The target is UPF0246 protein EJ73_01698 from *Hoylesella shahii*, possibly shown here as a single domain.

Target sequence: MQILLSCAKDMATLPTTYPGVQENAPHFIANAKDIAAEMMNFSAEELAQLLKINDKLANQNWLRYQHFLQEGDTSHAALAFTGMAYKHLKANTFNTKDIEFANKHLWITSFLYGLLRPLDTIKPHRLEGNVRLQNHDDIRLFDYWKPLLTQYFVDAITSDNGMLAYLASEEMKSLFDWNEVAKKVKIFEPQFMVENARGRKTIVVYTKMCRGAMANYIITNKITNLDDLLAFEYEGFKFAEWIDEGKTPLYVLAAP

Starting binder, a nanobody: EVQLVESGGGLVQAGGSLRLSCAASGFTISEYLPYWYRQAPGKEREWVAAIYIRGSTDYADSVKGRFTISRDNSKNTVYLQMNSLKPEDTAVYYCNVADTSEDEYGSDYWGQGTQVTVSS

Every structure and every verdict on binding below comes from computation, not from laboratory measurement.

The first step takes the starting design as its template, the name used here for the best design so far. Residues are counted sequentially along each chain. The change is E to I at position 102, in the binder's third binding loop (CDR3). The model gives no dependable placement for E102, so its contacts cannot be read. E to I at position 102 leaves the predicted hold of the binder on the target looser than the template's, and the template stays as it was. I102 has no reliable placement either. One possible reason is the swap itself: a negatively charged side chain gives way to a greasy one, which cannot pair with a basic residue.

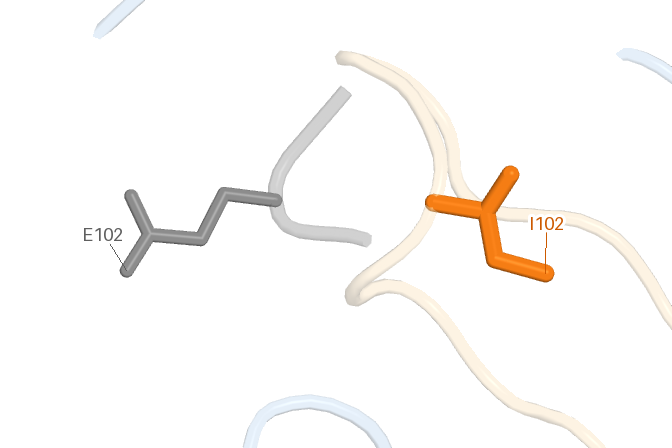
Close-up of E to I at position 102, with the old side chain in gray and the new one in orange; the target, whose residues are colored blue in these views, has none close enough to be drawn. Only one of the repeated predictions is pictured each time, with dashes for its possible hydrogen bonds; the text follows the consensus of the predictions, so the two can differ.

The second step turns to the second loop (CDR2), with S to A at position 56. The pose of S56 is again too uncertain to assign it a partner. In the S56A variant, predicted recognition of the target is poorer than in the template, so S56 stays. The alanine has no trustworthy contacts, and the model cannot say why it does worse. The change removes only a small hydroxyl group, so a lost polar interaction is a reasonable guess and no more.

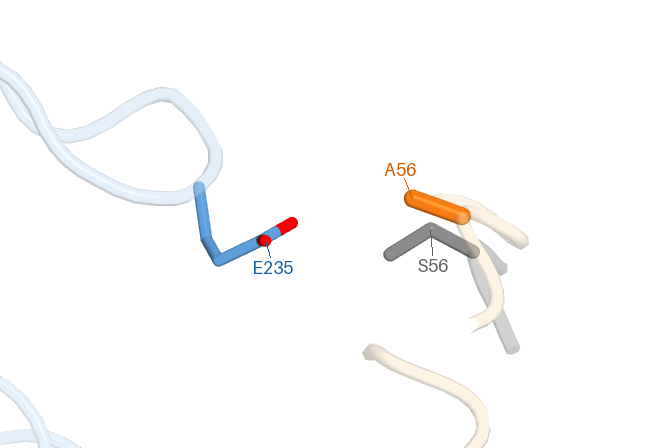
Close-up of S to A at position 56, with target residue E235.

The third step makes two changes at once: Y to K at position 32, in the first loop (CDR1), and D to S at position 103, in CDR3. Neither original residue has a contact that can be read with confidence. When Y32K and D103S are introduced, the complex with the target is predicted to be tighter, and both are carried into the new template. K32 now lies at the edge of the target's Y206, and S103 just reaches the target's K208. Such light contacts do not explain the gain, and the pair does not show which change matters.

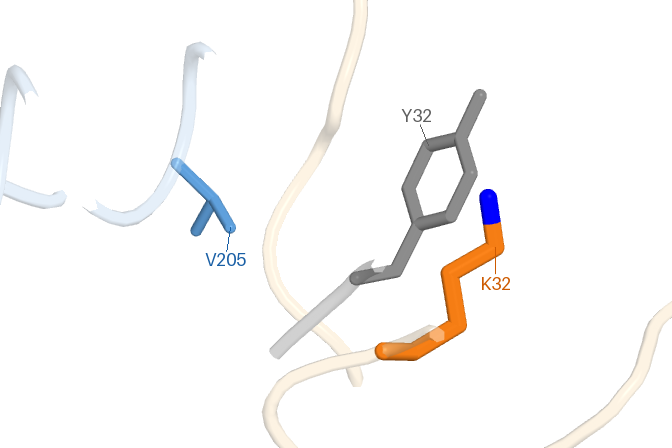
Close-up of Y to K at position 32, with target residue V205.

The fourth step pairs D to L at position 58, in CDR2, with S to T at position 107, in CDR3. In the template, D58 forms a salt bridge with the target's K90, while S107 has only a light contact with R126. Together, D58L and S107T leave the binder's predicted hold on the target much looser than the template's, and neither is kept. Neither new residue has a reliable contact. Leucine carries no charge and cannot replace the salt bridge, which probably accounts for part of the loss; the share due to S107T is unknown.

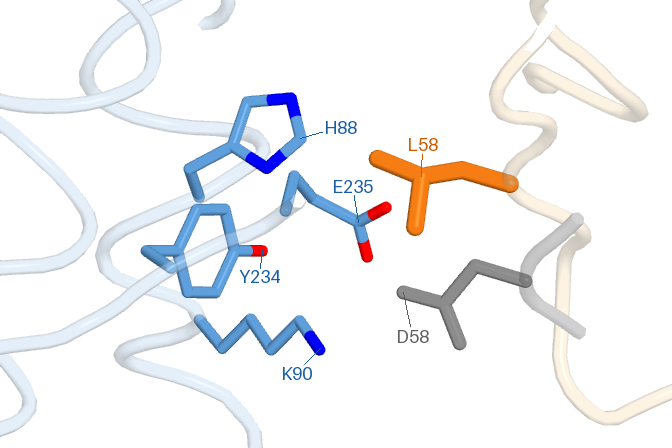
Close-up of D to L at position 58, with target residues H88, K90, Y234 and E235.

The fifth step combines Y to F at position 35, in CDR1, with E to V at position 102. Y35 rests against the target's M84 and K87 and hydrogen-bonds to H88, while E102 lightly touches V204. In the Y35F and E102V variant, predicted recognition of the target is far poorer than in the template, which remains unchanged. No dependable contacts replace the old ones. Phenylalanine lacks tyrosine's hydroxyl and valine lacks glutamate's charge, so either loss could contribute, and the pair cannot separate them.

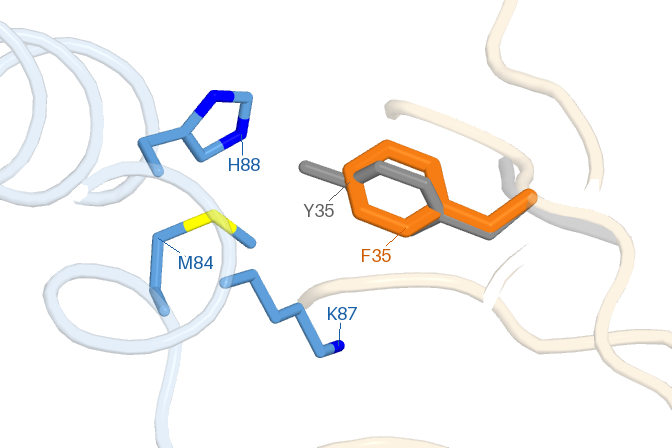
Close-up of Y to F at position 35, the variant laid onto the earlier design's pose, with target residues M84, K87 and H88.

The sixth step changes Y to P at position 35 and Y to F at position 105, in CDR3. Y35 has the contacts just described. Y105 packs against the target's F111, and its backbone hydrogen-bonds to R126. When Y35P and Y105F are introduced, the complex with the target is predicted to be much weaker, and both are dropped. The new residues have no clear contacts. Proline is rigid and may disturb the shape of its loop, whereas phenylalanine at 105 at least keeps an aromatic ring. That makes P35 a plausible culprit, not a proven one.

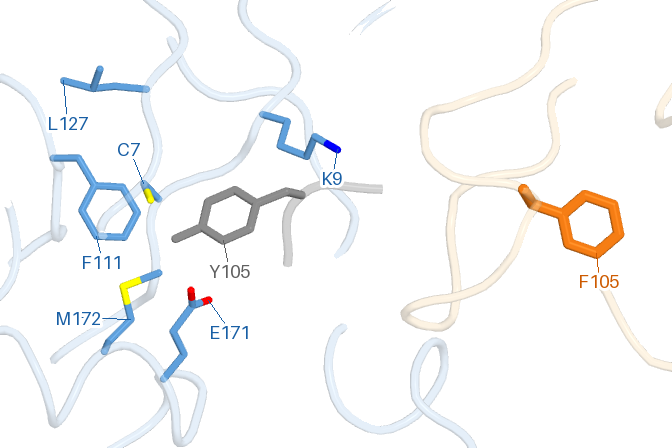
Close-up of Y to F at position 105, the variant laid onto the earlier design's pose, with target residues C7, K9, F111, L127, E171 and M172.

The seventh step makes a single change, R to T at position 54, in CDR2. The side chain of R54 hydrogen-bonds to the backbone of the target's E195 and A254, and it also packs against L253 and P256. R54T leaves the predicted hold of the binder on the target looser than the template's, so the arginine stays. T54 has no confident contacts in this setting. Threonine is much shorter, and probably cannot cover the same set of partners.

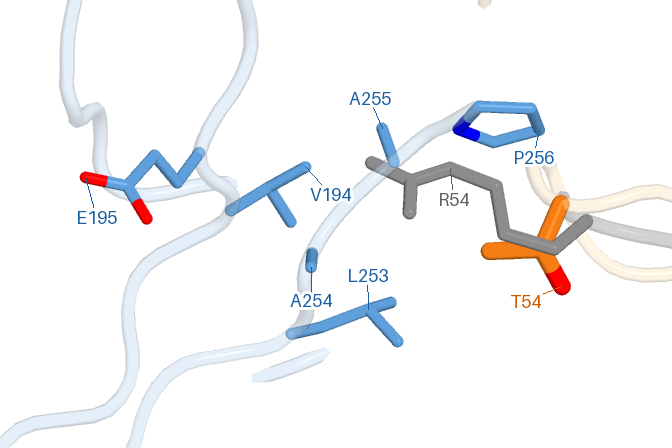
Close-up of R to T at position 54, with target residues V194, E195, L253, A254, A255 and P256.

The eighth step returns to that arginine with R to G at position 54, joined by S to E at position 101, in CDR3. R54 has the same contacts as before, and S101 lightly touches the target's V204 and K208. In the R54G and S101E variant, predicted recognition of the target is poorer than in the template, and neither change is kept. The model shows no reliable contact for either new residue. Glycine has no side chain to stand in for arginine's, a likely cost. Glutamate near K208 might look favorable by charge, but its own effect is hidden within the pair.

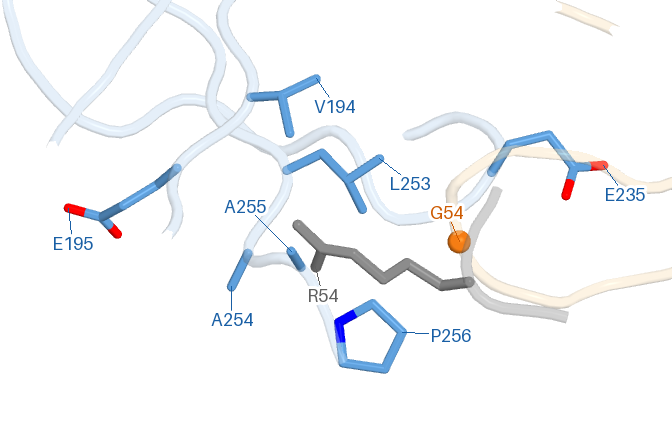
Close-up of R to G at position 54, with target residues V194, E195, E235, L253, A254, A255 and P256.

The ninth step is N to R at position 96, at the start of CDR3. N96 sits beside the target's K87 with only a slight contact. When N96R is introduced, the complex with the target is predicted to be much weaker, and N96 stays. R96 has no dependable placement. Arginine is larger than asparagine and positively charged, so crowding and repulsion from K87 are likely reasons.

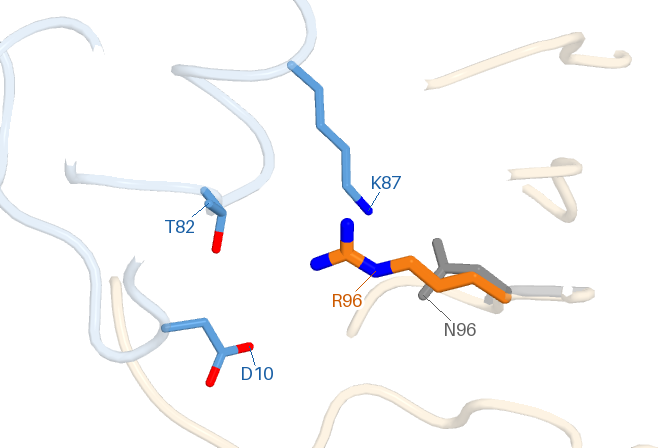
Close-up of N to R at position 96, the variant laid onto the earlier design's pose, with target residues D10, T82 and K87.

The tenth step brings together L to N at position 33, in CDR1, and E to R at position 102. L33 packs against the target's M84 and V205, and E102 lightly touches V204. L33N and E102R leave the binder's predicted hold on the target far looser than the template's, and both are rejected. Neither new residue settles into a clear contact. Asparagine is a polar replacement at a greasy contact, and arginine reverses the charge at 102; both may hurt, in proportions this step cannot reveal.

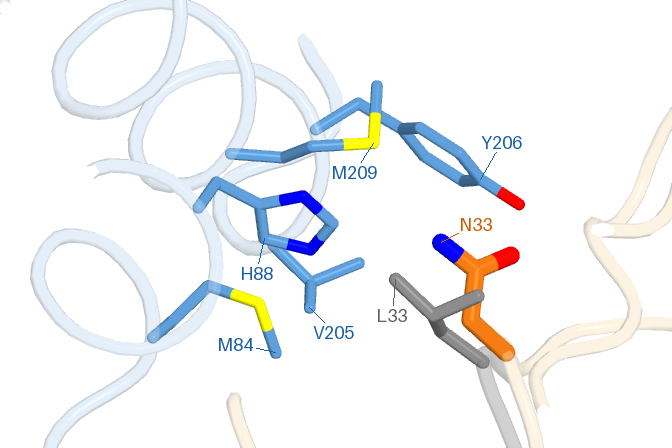
Close-up of L to N at position 33, the variant laid onto the earlier design's pose, with target residues M84, H88, V205, Y206 and M209.

The eleventh step changes Y to S at position 52, in CDR2, and E to Y at position 102. Y52 packs against the target's H88, M209 and E235, while E102 keeps its light touch on V204. In the Y52S and E102Y variant, predicted recognition of the target is far poorer than in the template, which is left alone. No reliable contacts appear at either position. Serine is too small to replace the broad surface of a tyrosine ring, a probable part of the loss, though the change at 102 may add to it.

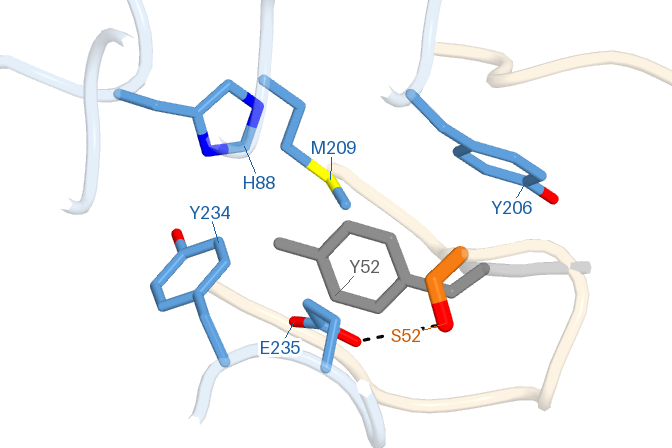
Close-up of Y to S at position 52, with target residues H88, Y206, M209, Y234 and E235.

The twelfth step tests position 105 by itself, with Y to S. Y105 packs against the target's F111 and hydrogen-bonds to R126 through its backbone. When Y105S is introduced, the complex with the target is predicted to be about the same, and the template keeps its tyrosine. S105 makes only light contacts, with the target's K9, L51, K52 and E128. The ring's packing therefore seems dispensable here, perhaps because a small polar residue sits acceptably among these mostly polar neighbors.

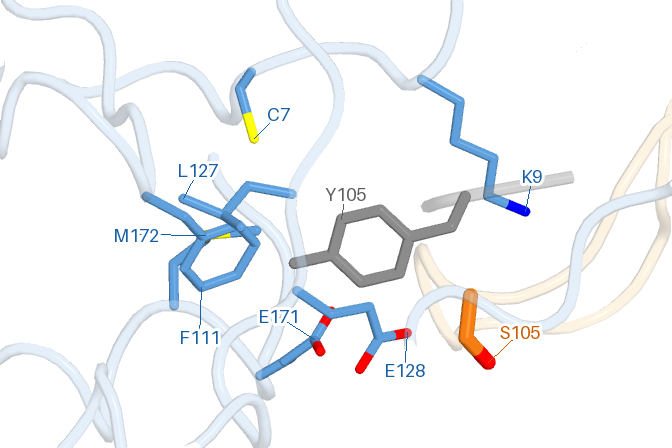
Close-up of Y to S at position 105, with target residues C7, K9, F111, L127, E128, E171 and M172.

The thirteenth step pairs Y to F at position 35 with Y to K at position 105. Y35 still packs on the target's M84 and K87 and bonds to H88; Y105 still meets F111 and R126. Y35F and Y105K leave the binder's predicted hold on the target far looser than the template's, so neither is adopted. Neither new residue has a confident contact. Lysine brings a positive charge close to the target's K9 and R126, so repulsion is a reasonable suspicion, but Y35F may also contribute.

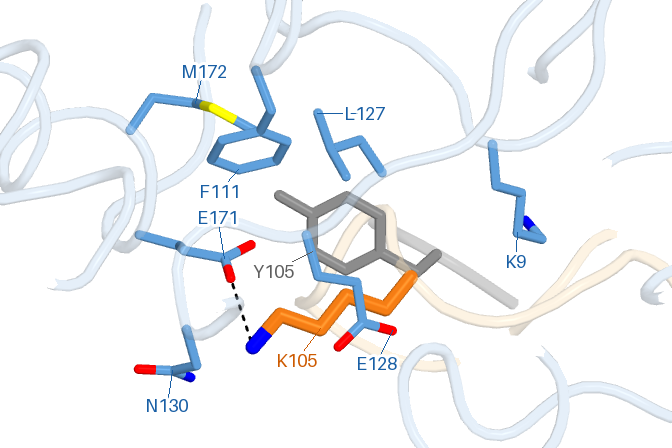
Close-up of Y to K at position 105, with target residues K9, F111, L127, E128, N130, E171 and M172.

The fourteenth step changes position 35 alone, from Y to T. The tyrosine's contacts with the target's M84, K87 and H88 are all at stake. In the Y35T variant, predicted recognition of the target is improved over the template, and T35 is carried forward. T35 itself has no lasting contact with the target. Elsewhere, the binder's W47 now packs on K87, its Y52 on Y206, and its E44 moves from L14 to T13. The smaller side chain may leave room for this rearrangement, but the contacts do not fully explain the gain.

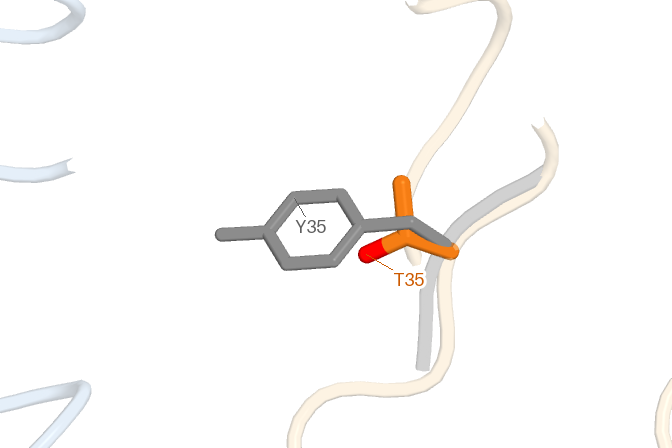
Close-up of Y to T at position 35, the old binder laid onto the new pose, with no target residue close enough to be drawn.

The fifteenth step changes Y to F at position 52 and R to G at position 54. Y52 now packs on the target's H88, Y206, M209 and E235. R54 still bonds to the backbone of E195 and A254 and packs on L253 and P256. When Y52F and R54G are introduced, the complex with the target is predicted to be much weaker, and both are discarded. No trustworthy contacts remain at either position. Glycine gives up everything arginine's side chain offered, a likely cost; phenylalanine keeps the ring but loses the hydroxyl, and its effect cannot be isolated.

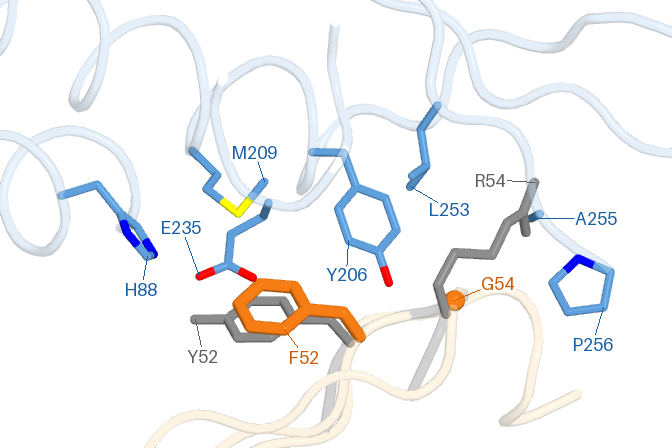
Close-up of Y to F at position 52 and R to G at position 54, with target residues H88, Y206, M209, E235, L253, A255 and P256.

The sixteenth step is K to Y at position 32, which restores the starting residue there. K32 hydrogen-bonds to the target's Y206 through its backbone. K32Y leaves the predicted hold of the binder on the target tighter than the template's, and Y32 is carried forward. The backbone bond survives. The binder's D99 gains a salt bridge with K208 and packs against it and V205, while L33 loses Y206 and A98 loses V205. Removing a positive charge near a lysine-bearing surface may help. K32 arrived together with D103S, so that earlier gain need not have come from the lysine.

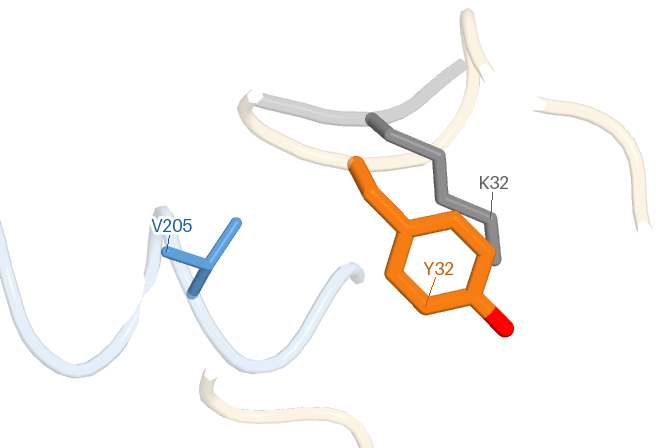
Close-up of K to Y at position 32, with target residue V205.

The seventeenth step combines R to T at position 54 with D to E at position 58. R54 bonds to the backbone of the target's E195, L253 and A254 and packs on L253 and P256; D58 now forms its salt bridge with K87. In the R54T and D58E variant, predicted recognition of the target is improved over the template, and both changes are carried forward. T54 keeps packing on L253, and E58 keeps the salt bridge. Y32 gains I203, while D99 gains V204 and a backbone-to-backbone hydrogen bond with V205. W47 loses K87, and Y52 loses Y206. Glutamate preserves the needed charge on a longer side chain, which may help, but the pair does not tell whether it offsets the loss of arginine.

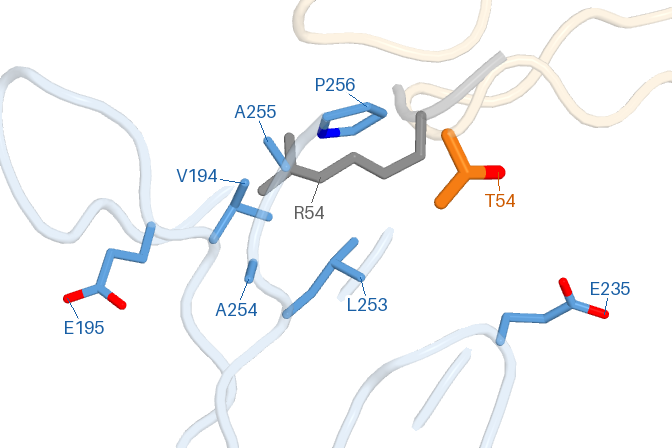
Close-up of R to T at position 54, with target residues V194, E195, E235, L253, A254, A255 and P256.

This last template is the overall best. It differs from the start by Y35T, R54T, D58E and D103S, and is predicted to bind far better, through an interface modelled with moderate confidence.

Final binder sequence: EVQLVESGGGLVQAGGSLRLSCAASGFTISEYLPTWYRQAPGKEREWVAAIYITGSTEYADSVKGRFTISRDNSKNTVYLQMNSLKPEDTAVYYCNVADTSESEYGSDYWGQGTQVTVSS

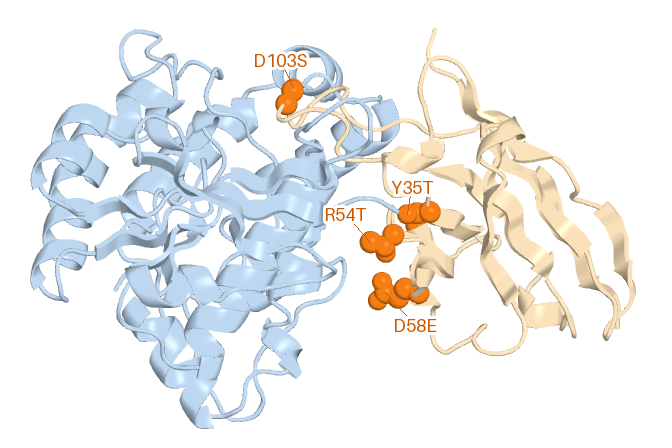
The whole final complex, with the target in pale blue, the binder in pale orange, and the side chains that differ from the start shown as orange spheres.

What the predictions favor for this target is a binder that combines acidic side chains with a few greasy and aromatic ones. The target offers many basic residues, and the final binder's acids meet them: E31 pairs with K201, E58 with K87, D99 with K208, E102 with R211 and D108 with K9. At position 58, an acid is present in every favored design, and leucine appears only in a much weaker pair. At 102, isoleucine alone is unfavorable, and valine, arginine and tyrosine each appear in poor pairs, so glutamate is the safest choice. Arginine at 96, close to K87, is best avoided.

Between these charges, L33 packs on M84 and V205, I53 on V194 and Y206, and Y52 on M209. Polar asparagine at 33 and small serine at 52 do badly, though only in company with other changes. Y32 packs on I203 and is favored over lysine once T35 is in place. Backbone hydrogen bonds from 32 and 53 to Y206, and from E104 to K9, add support that does not depend directly on side-chain chemistry.

Some positions call for restraint. At 35, threonine is favored although it touches nothing steadily, while phenylalanine and proline occur only in poor pairs. At 54, threonine is unfavorable alone in an earlier template but acceptable beside E58 in a later one, so its value may depend on its surroundings; glycine fares poorly in both of its pairs. Position 105 tolerates serine, so its tyrosine, which ends up against K52, looks useful but not essential. S56 is better kept, for reasons the model does not show. The benefit of S103 remains unproven, because it was never tested apart from the change at 32.